# Side-chain substitutions in a minibinder against a fungal thioesterase domain-containing protein

The target is a thioesterase domain-containing protein from fungi.

Target sequence: MASDTGKTAEHAHIEQIMQSRVLKNGIYKFLLSDVHITSASKGEVVARLLLSENHINSQGGIHGSVSATIVDWIGGMAIASWDFRNGTGVSVDIHVTYQSSAKVGEEVEIEGVAERVGGNLAFTKVGIYKVEDGKRGRIVATGTHTKFVKGTEPKKVETSTR

Starting binder sequence: SLGSVDDVTPNHIELVAEETEGGYVVRVVAREERDDDDRPVFRAIGFVYRESDLGEVVDEYWADVPFDKATLRADARAVAAAVFEELQ

A model of the two together, with the target as the first chain:
Amino acid sequence: MASDTGKTAEHAHIEQIMQSRVLKNGIYKFLLSDVHITSASKGEVVARLLLSENHINSQGGIHGSVSATIVDWIGGMAIASWDFRNGTGVSVDIHVTYQSSAKVGEEVEIEGVAERVGGNLAFTKVGIYKVEDGKRGRIVATGTHTKFVKGTEPKKVETSTR
Amino acid sequence: SLGSVDDVTPNHIELVAEETEGGYVVRVVAREERDDDDRPVFRAIGFVYRESDLGEVVDEYWADVPFDKATLRADARAVAAAVFEELQ
Repeated sequence: MASDTGKTAEHAHIEQIMQSRVLKNGIYKFLLSDVHITSASKGEVVARLLLSENHINSQGGIHGSVSATIVDWIGGMAIASWDFRNGTGVSVDIHVTYQSSAKVGEEVEIEGVAERVGGNLAFTKVGIYKVEDGKRGRIVATGTHTKFVKGTEPKKVETSTR
Repeated sequence: SLGSVDDVTPNHIELVAEETEGGYVVRVVAREERDDDDRPVFRAIGFVYRESDLGEVVDEYWADVPFDKATLRADARAVAAAVFEELQ
């Protein structure tokens, strides 16, 4: 069973989406190619990213647009982990609160959570944390991401006995 | 948040069936979920692959109803059969 690798099927699904879709987009490829998915379950994705020169503002800390791109991206991953959909629709709102910095050579841990996935709208929350001593540390940024998801649900088959 | 954090849910997805037909492979996995009465139920999802490329999911289907654990493998095979019928 899937327990042999320690990865859930959600985790494997998110990794498939990363390779087949996300990293083929230029913005995501530039900023997220070094992202490592550490775990996933229904509606929850956790990842880590080592910050490099691509991620840094003029003051040497993580650029606000990078944090916003992370909030944008992982909201979709959280929704995909909810029910294995491939497409996650379009953004309605993205909100980011920037709380502290992280620098080149430091790692952040990113958690996206789908709080509700309805027929039309899905609501996600995101935390970005500095990794300190290998563990989740201080908050770098938080965000919310609401997506219009109508028509993205997986299909259904009737399995009732005949 | 105390009390609400201790549901370390084992909603692991396990491969419970794998069938091949007509150039497709369907892998059926089941996820444990909770119904409205907080009782465990299992939702089956069929992932469709081309037999020539098992690295890419080309479609996915949910079973229309949840299943009991005791019949899960038979239900998973029924999901695969229903998916192959849709692929015709």

All structures and binding outcomes here are computed predictions, untested by experiment.

## Variant 1: N11->T

Substituting threonine for N11, in a binder loop, leaves predicted binding unchanged. The asparagine only grazes target E10 and K42, and the threonine makes no lasting contact. So marginal a side chain apparently has little to lose, and the starting design remains the parent sequence.

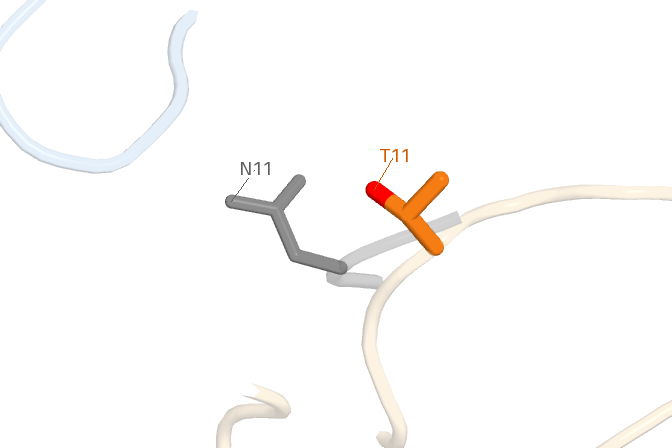
N11->T, with the old binder laid onto the new pose, the old side chain gray and the new one orange; target residues, blue in close-ups, are too distant to appear here. These views use one predicted model apiece and draw its polar contacts as dashes; some don't hold up in repeat predictions, and the text doesn't count them.

## Variant 2: E14->D

Predicted binding holds level with E14->D, in the binder's first strand. The substitution shortens the side chain while keeping its negative charge, and neither residue engages the target consistently. Binder R43 no longer sits near the similarly charged target K156, but this brings no evident benefit. E14 stays.

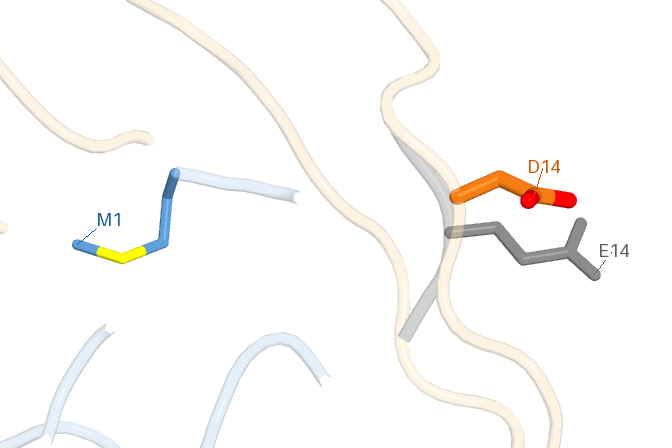
Close-up of E14->D with target M1.

## Variant 3: N11->R

N11->R makes no appreciable difference to predicted binding. Arginine is long and charged enough to reach for an acidic partner, yet it settles on no target residue, and the asparagine's faint contacts with target E10 and K42 disappear. Like threonine, it suggests that this loop position tolerates varied side chains. The parent sequence keeps N11.

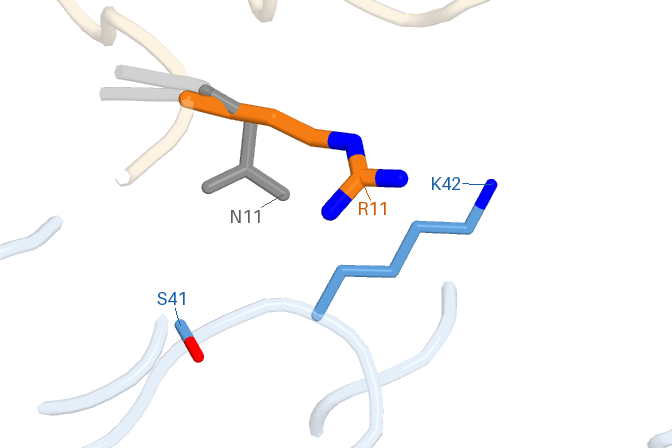
N11->R shown beside target S41 and K42.

## Variant 4: S1->G

With S1->G at the binder's N-terminus, predicted binding is unchanged. Neither serine nor glycine holds a contact with the target. Binder R43 again loses its proximity to target K156, again without benefit, so that pairing of like charges probably costs little. The substitution is not kept.

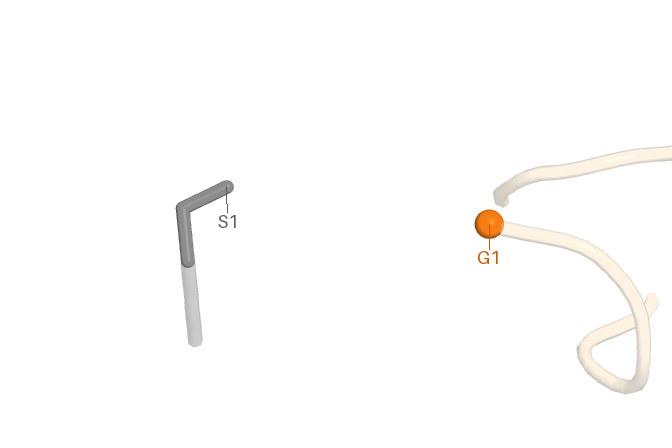
S1->G, with the old binder laid onto the new pose and no target residue near enough to draw.

## Variant 5: F47->M

F47->M, in the binder's third strand, reduces predicted binding. The phenylalanine rests against F84, in a target loop, forming a nonpolar contact between two rings. The methionine variant cannot be placed reliably on the target, so its contacts are unknown.

Methionine is also hydrophobic, but its slender, flexible chain may offer target F84 a less well-defined surface. The parent sequence retains F47.

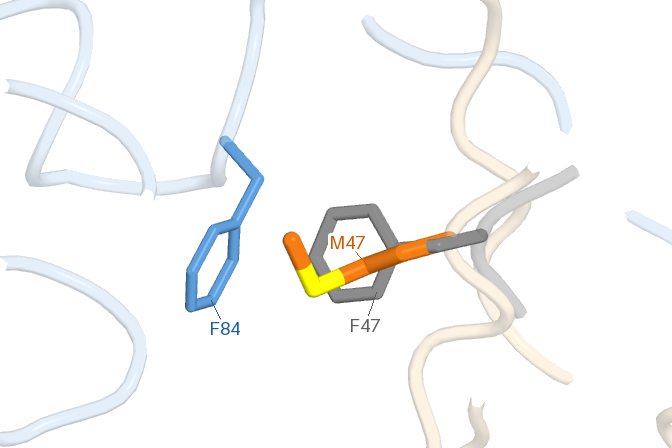
Close-up of F47->M with target F84.

## Variant 6: V79->F

Predicted binding drops when V79, in the binder's helix, becomes phenylalanine. The valine lies against T159 in the target's C-terminal loop, whereas the variant yields no dependable bound arrangement.

Nearby binder residues A82 and V83 meet V157 of the same target segment. A plausible reading is that small side chains let this segment lie along the helix, and a bulky ring crowds it. V79 is retained.

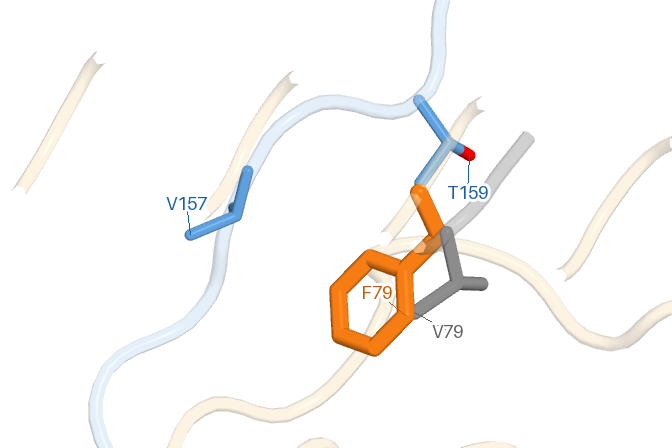
V79->F shown with target V157 and T159.

## Variant 7: R31->V

R31->V, in the binder's second strand, greatly reduces predicted binding. The arginine forms a salt bridge with target E10 and hydrogen bonds to the backbone of target S81 and W82. It also lies against target K42, despite their shared positive charge. With valine, the binder's position on the target becomes uncertain.

Arginine carries a charged group with several hydrogen-bond donors on a long arm, which suits a site offering both a carboxylate and backbone carbonyls. Valine has neither the reach nor the polarity, which probably explains the size of the loss. R31 stays in place.

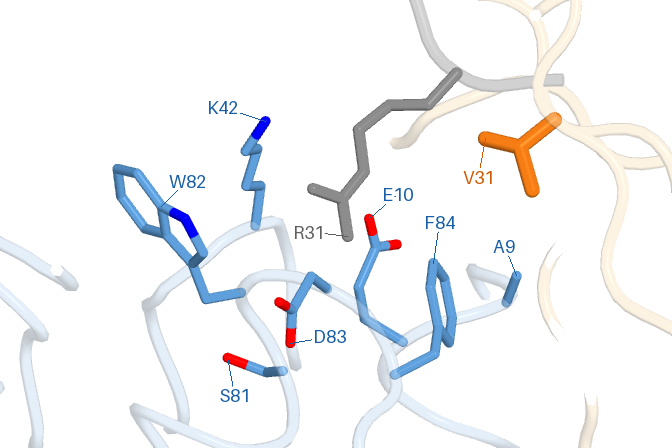
R31->V among target residues including E10, K42, S81 and W82.

## Variant 8: I45->Y

I45->Y, in the binder's third strand, greatly improves predicted binding. Isoleucine touches only F84 of the target, while tyrosine lies against both D83 and F84. The broad, flat ring seems to cover this target loop more fully than a compact aliphatic group can.

Contacts along the binder's fourth strand shift too. Binder W62 gives up its packing and hydrogen bond with target D83 and instead bonds to the backbone of target P154. Binder E60 gains packing against target N86 and a main-chain hydrogen bond with target K155, while binder R43 is no longer close to target K156.

Part of the gain may therefore come from better pairing between that strand and the target's C-terminal loop. This variant becomes the parent sequence.

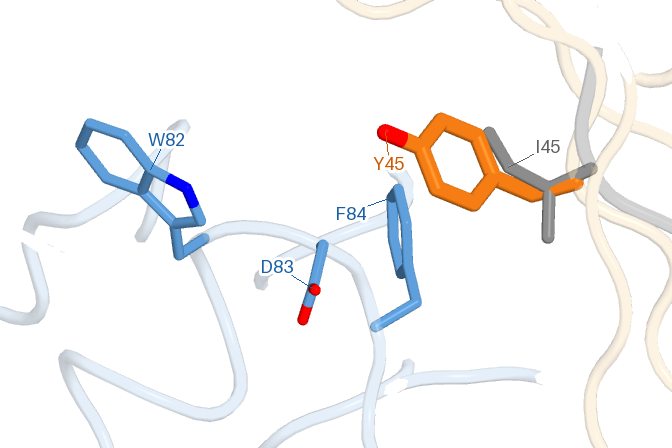
Close-up of I45->Y with target W82, D83 and F84.

## Variant 9: I13->A

Changing binder loop residue I13 to alanine improves predicted binding. The isoleucine touches target A9 in the starting design, but has no persistent partner in the current parent sequence. Alanine sits against target F84, and its backbone forms a hydrogen bond with target E10. Nearby, binder N11 now rests on target K42 and makes a main-chain hydrogen bond with it.

The smaller side chain probably lets the loop approach closely enough to use its backbone, so removing atoms can add interactions. A13 is carried forward with Y45.

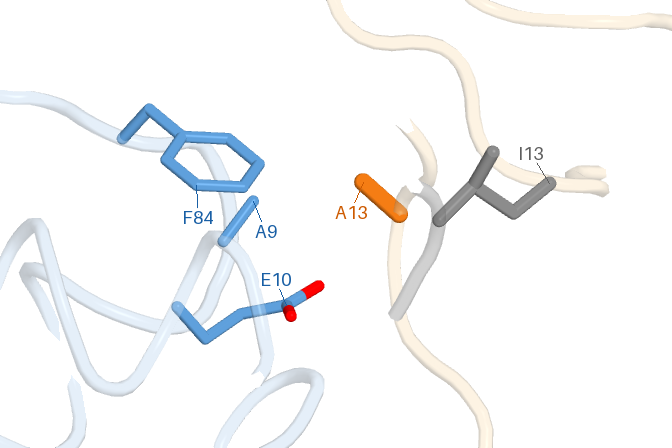
I13->A with target A9, E10 and F84, the old binder laid onto the new pose.

## Variant 10: V57->S

Predicted binding is unchanged by V57->S, in the loop before the binder's fourth strand. Valine leans on target Q16, whereas serine makes a hydrogen bond to target N86, and binder E56 gains contact with target S20. The lost and gained interactions appear roughly to cancel, so a new hydrogen bond need not mean a better design. V57 remains.

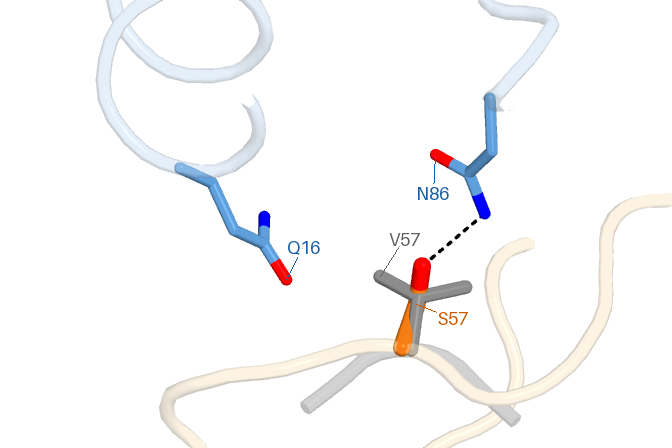
V57->S shown with target Q16 and N86.

## Variant 11: S1->G

Applied to the parent sequence that carries A13 and Y45, S1->G again leaves predicted binding where it was. Here the serine brushes target E44 and E111, and the glycine has no regular partner. Such glancing contacts at a chain end seem to contribute little, and S1 is kept.

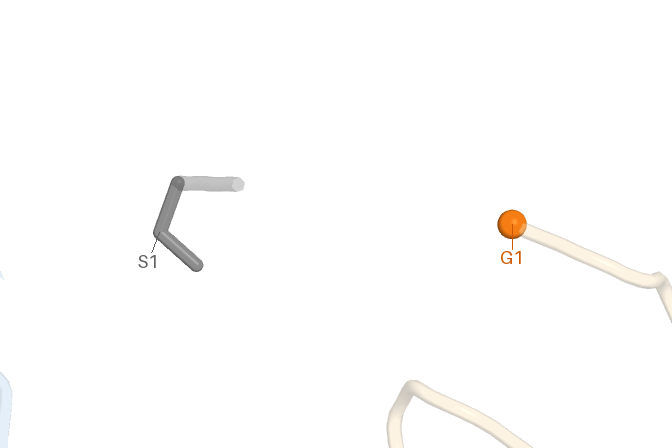
S1->G, with the old binder overlaid on the new pose and no target residue within drawing range.

## Variant 12: E85->D

E85->D, near the end of the binder's helix, is neutral for predicted binding. Neither acidic side chain forms a stable contact with the target, so shortening it has no obvious interaction to disturb. The parent sequence stays as it is.

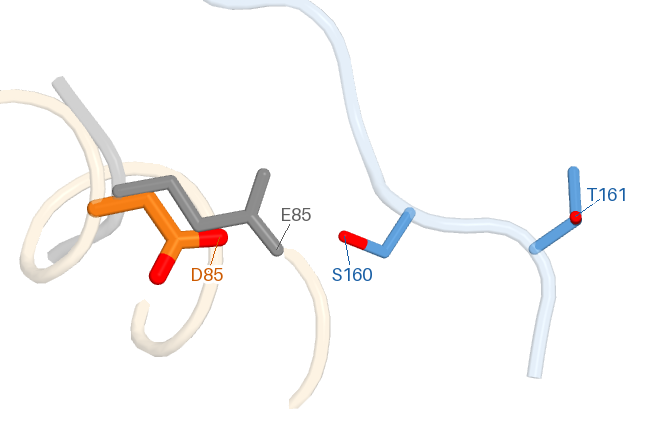
Close-up of E85->D with target S160 and T161.

## Variant 13: A81->R

Placing arginine at binder helix position A81 leaves predicted binding much the same. Neither the alanine nor its long, charged replacement holds on to the target. Binder A82 does touch target V157, but successive helix residues point about 100 degrees apart, so neighbours can have very different roles. The substitution is set aside.

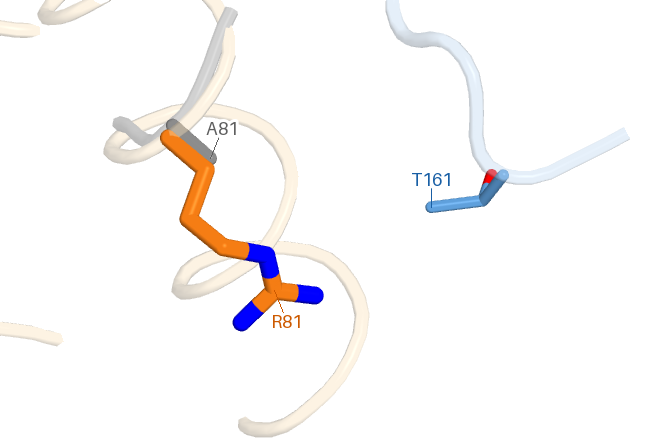
A81->R shown with target T161.

## Variant 14: Y45->H

Predicted binding is reduced by Y45->H, in the binder's third strand. Histidine still lies against target D83 and F84, and even adds a hydrogen bond to the D83 backbone. However, binder W62 returns to its earlier contacts with target D83 and loses its bond to the backbone of target P154. Binder E86 also loses contact with target V157.

W62 thus engages target D83 when position 45 is isoleucine or histidine, and bonds to target P154 when it is tyrosine. This suggests that the larger ring matters partly through how it positions W62. Y45 is retained.

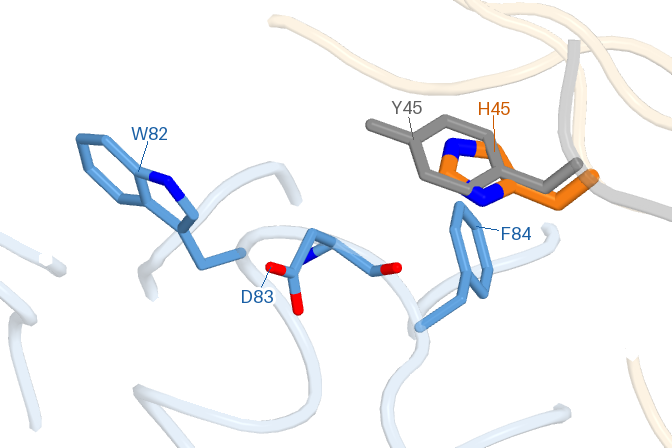
Y45->H beside target W82, D83 and F84.

## Variant 15: E85->H

E85->H produces no clear change in predicted binding. Histidine removes the negative charge from this helix position but, like glutamate and aspartate, finds no lasting partner. A contact appears elsewhere, between binder F47 and target M1, without apparent effect. The parent sequence keeps E85.

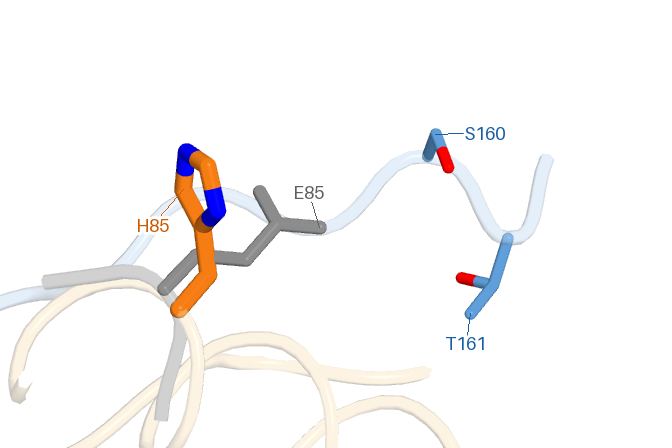
Close-up of E85->H with target S160 and T161.

## Variant 16: F47->L

F47->L, in the binder's third strand, improves predicted binding. Leucine meets target F84 just as phenylalanine does. Elsewhere, binder E56 gains contact with target S20, and the backbone of binder V57 bonds to target Q16. Packing is lost between binder N11 and target K42, and between binder E86 and target V157.

These exchanges do not clearly explain the gain. Branched leucine may fit beside target F84 more compactly than phenylalanine while holding its shape better than methionine. Methionine was tested before A13 and Y45 were present, though, so the surroundings may also matter. L47 joins the parent sequence.

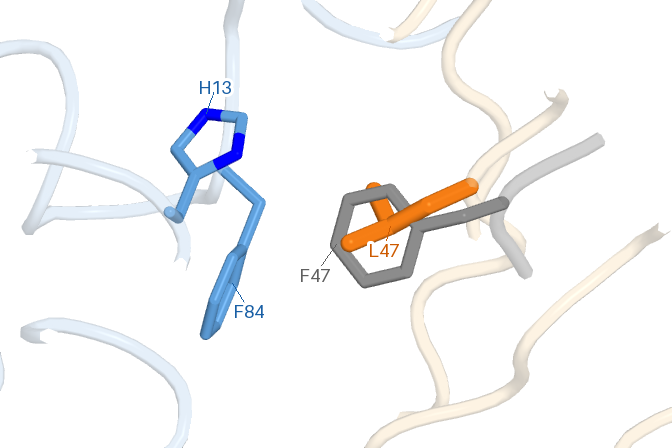
F47->L shown with target H13 and F84.

## Variant 17: R31->P

Replacing R31 with proline, in the binder's second strand, reduces predicted binding. Proline keeps none of the arginine's interactions with target E10, K42, S81 and W82. The binder's nearby loop also lets go: N11 loses its main-chain bond with target K42, and A13 loses its contacts with target E10 and F84.

As with valine, the missing charged, hydrogen-bonding group is the likely cause. Proline also lacks a backbone NH and may distort the strand. R31 is kept.

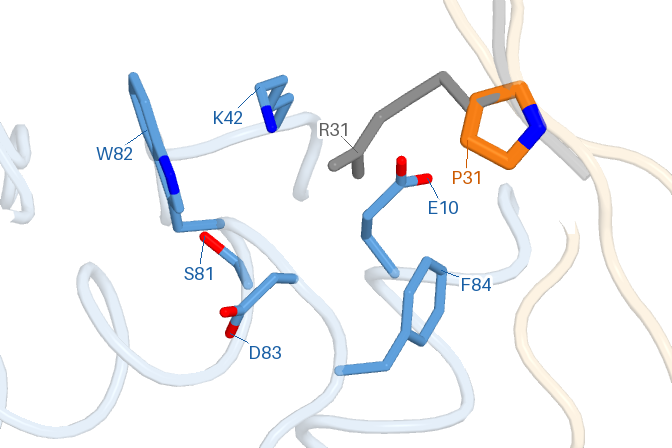
R31->P among target residues including E10, K42, S81, W82 and F84.

## The final design: I13->A + I45->Y + F47->L

The best design of the series is variant 16, which carries I13->A + I45->Y + F47->L. Its predicted binding is greatly improved over the starting design, and its interface is modelled with confidence.

Final binder sequence: SLGSVDDVTPNHAELVAEETEGGYVVRVVAREERDDDDRPVFRAYGLVYRESDLGEVVDEYWADVPFDKATLRADARAVAAAVFEELQ

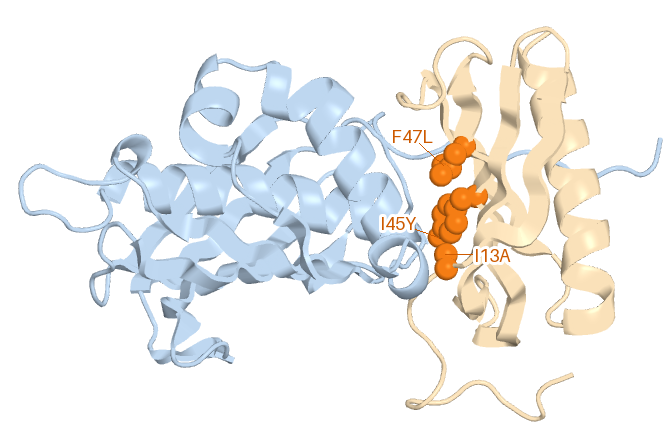
The whole final complex, with the target pale blue, the binder pale orange and the side chains that differ from the start as orange spheres.

## What this target wants from a binder

The predictions favor a well-fitted, largely nonpolar surface around target F84, supplied by binder A13, V29, Y45 and L47. The preferred size differs by position: a large tyrosine ring at 45, a branched leucine at 47, and a small alanine at 13, where the binder's backbone bonds to target A9 and E10.

They also favor arginine at binder position 31, linking target E10 to the backbone of target S81 and W82. Beside it, binder E33 forms a salt bridge with target K42, although no variant tests that residue.

The target's C-terminal loop is held in the model by main-chain hydrogen bonds from binder E60 and W62, a salt bridge between binder D59 and target K155, and packing from binder Y61, W62, V79, A82 and V83. Only position 79 is varied among these, and there the small valine is preferred to phenylalanine.

The substitutions that lower predicted binding, and are best avoided, are valine or proline at binder position 31, histidine or a return to isoleucine at 45, methionine at 47, and phenylalanine at 79. Those tried at binder positions 1, 11, 14, 57, 81 and 85 offer no predicted advantage.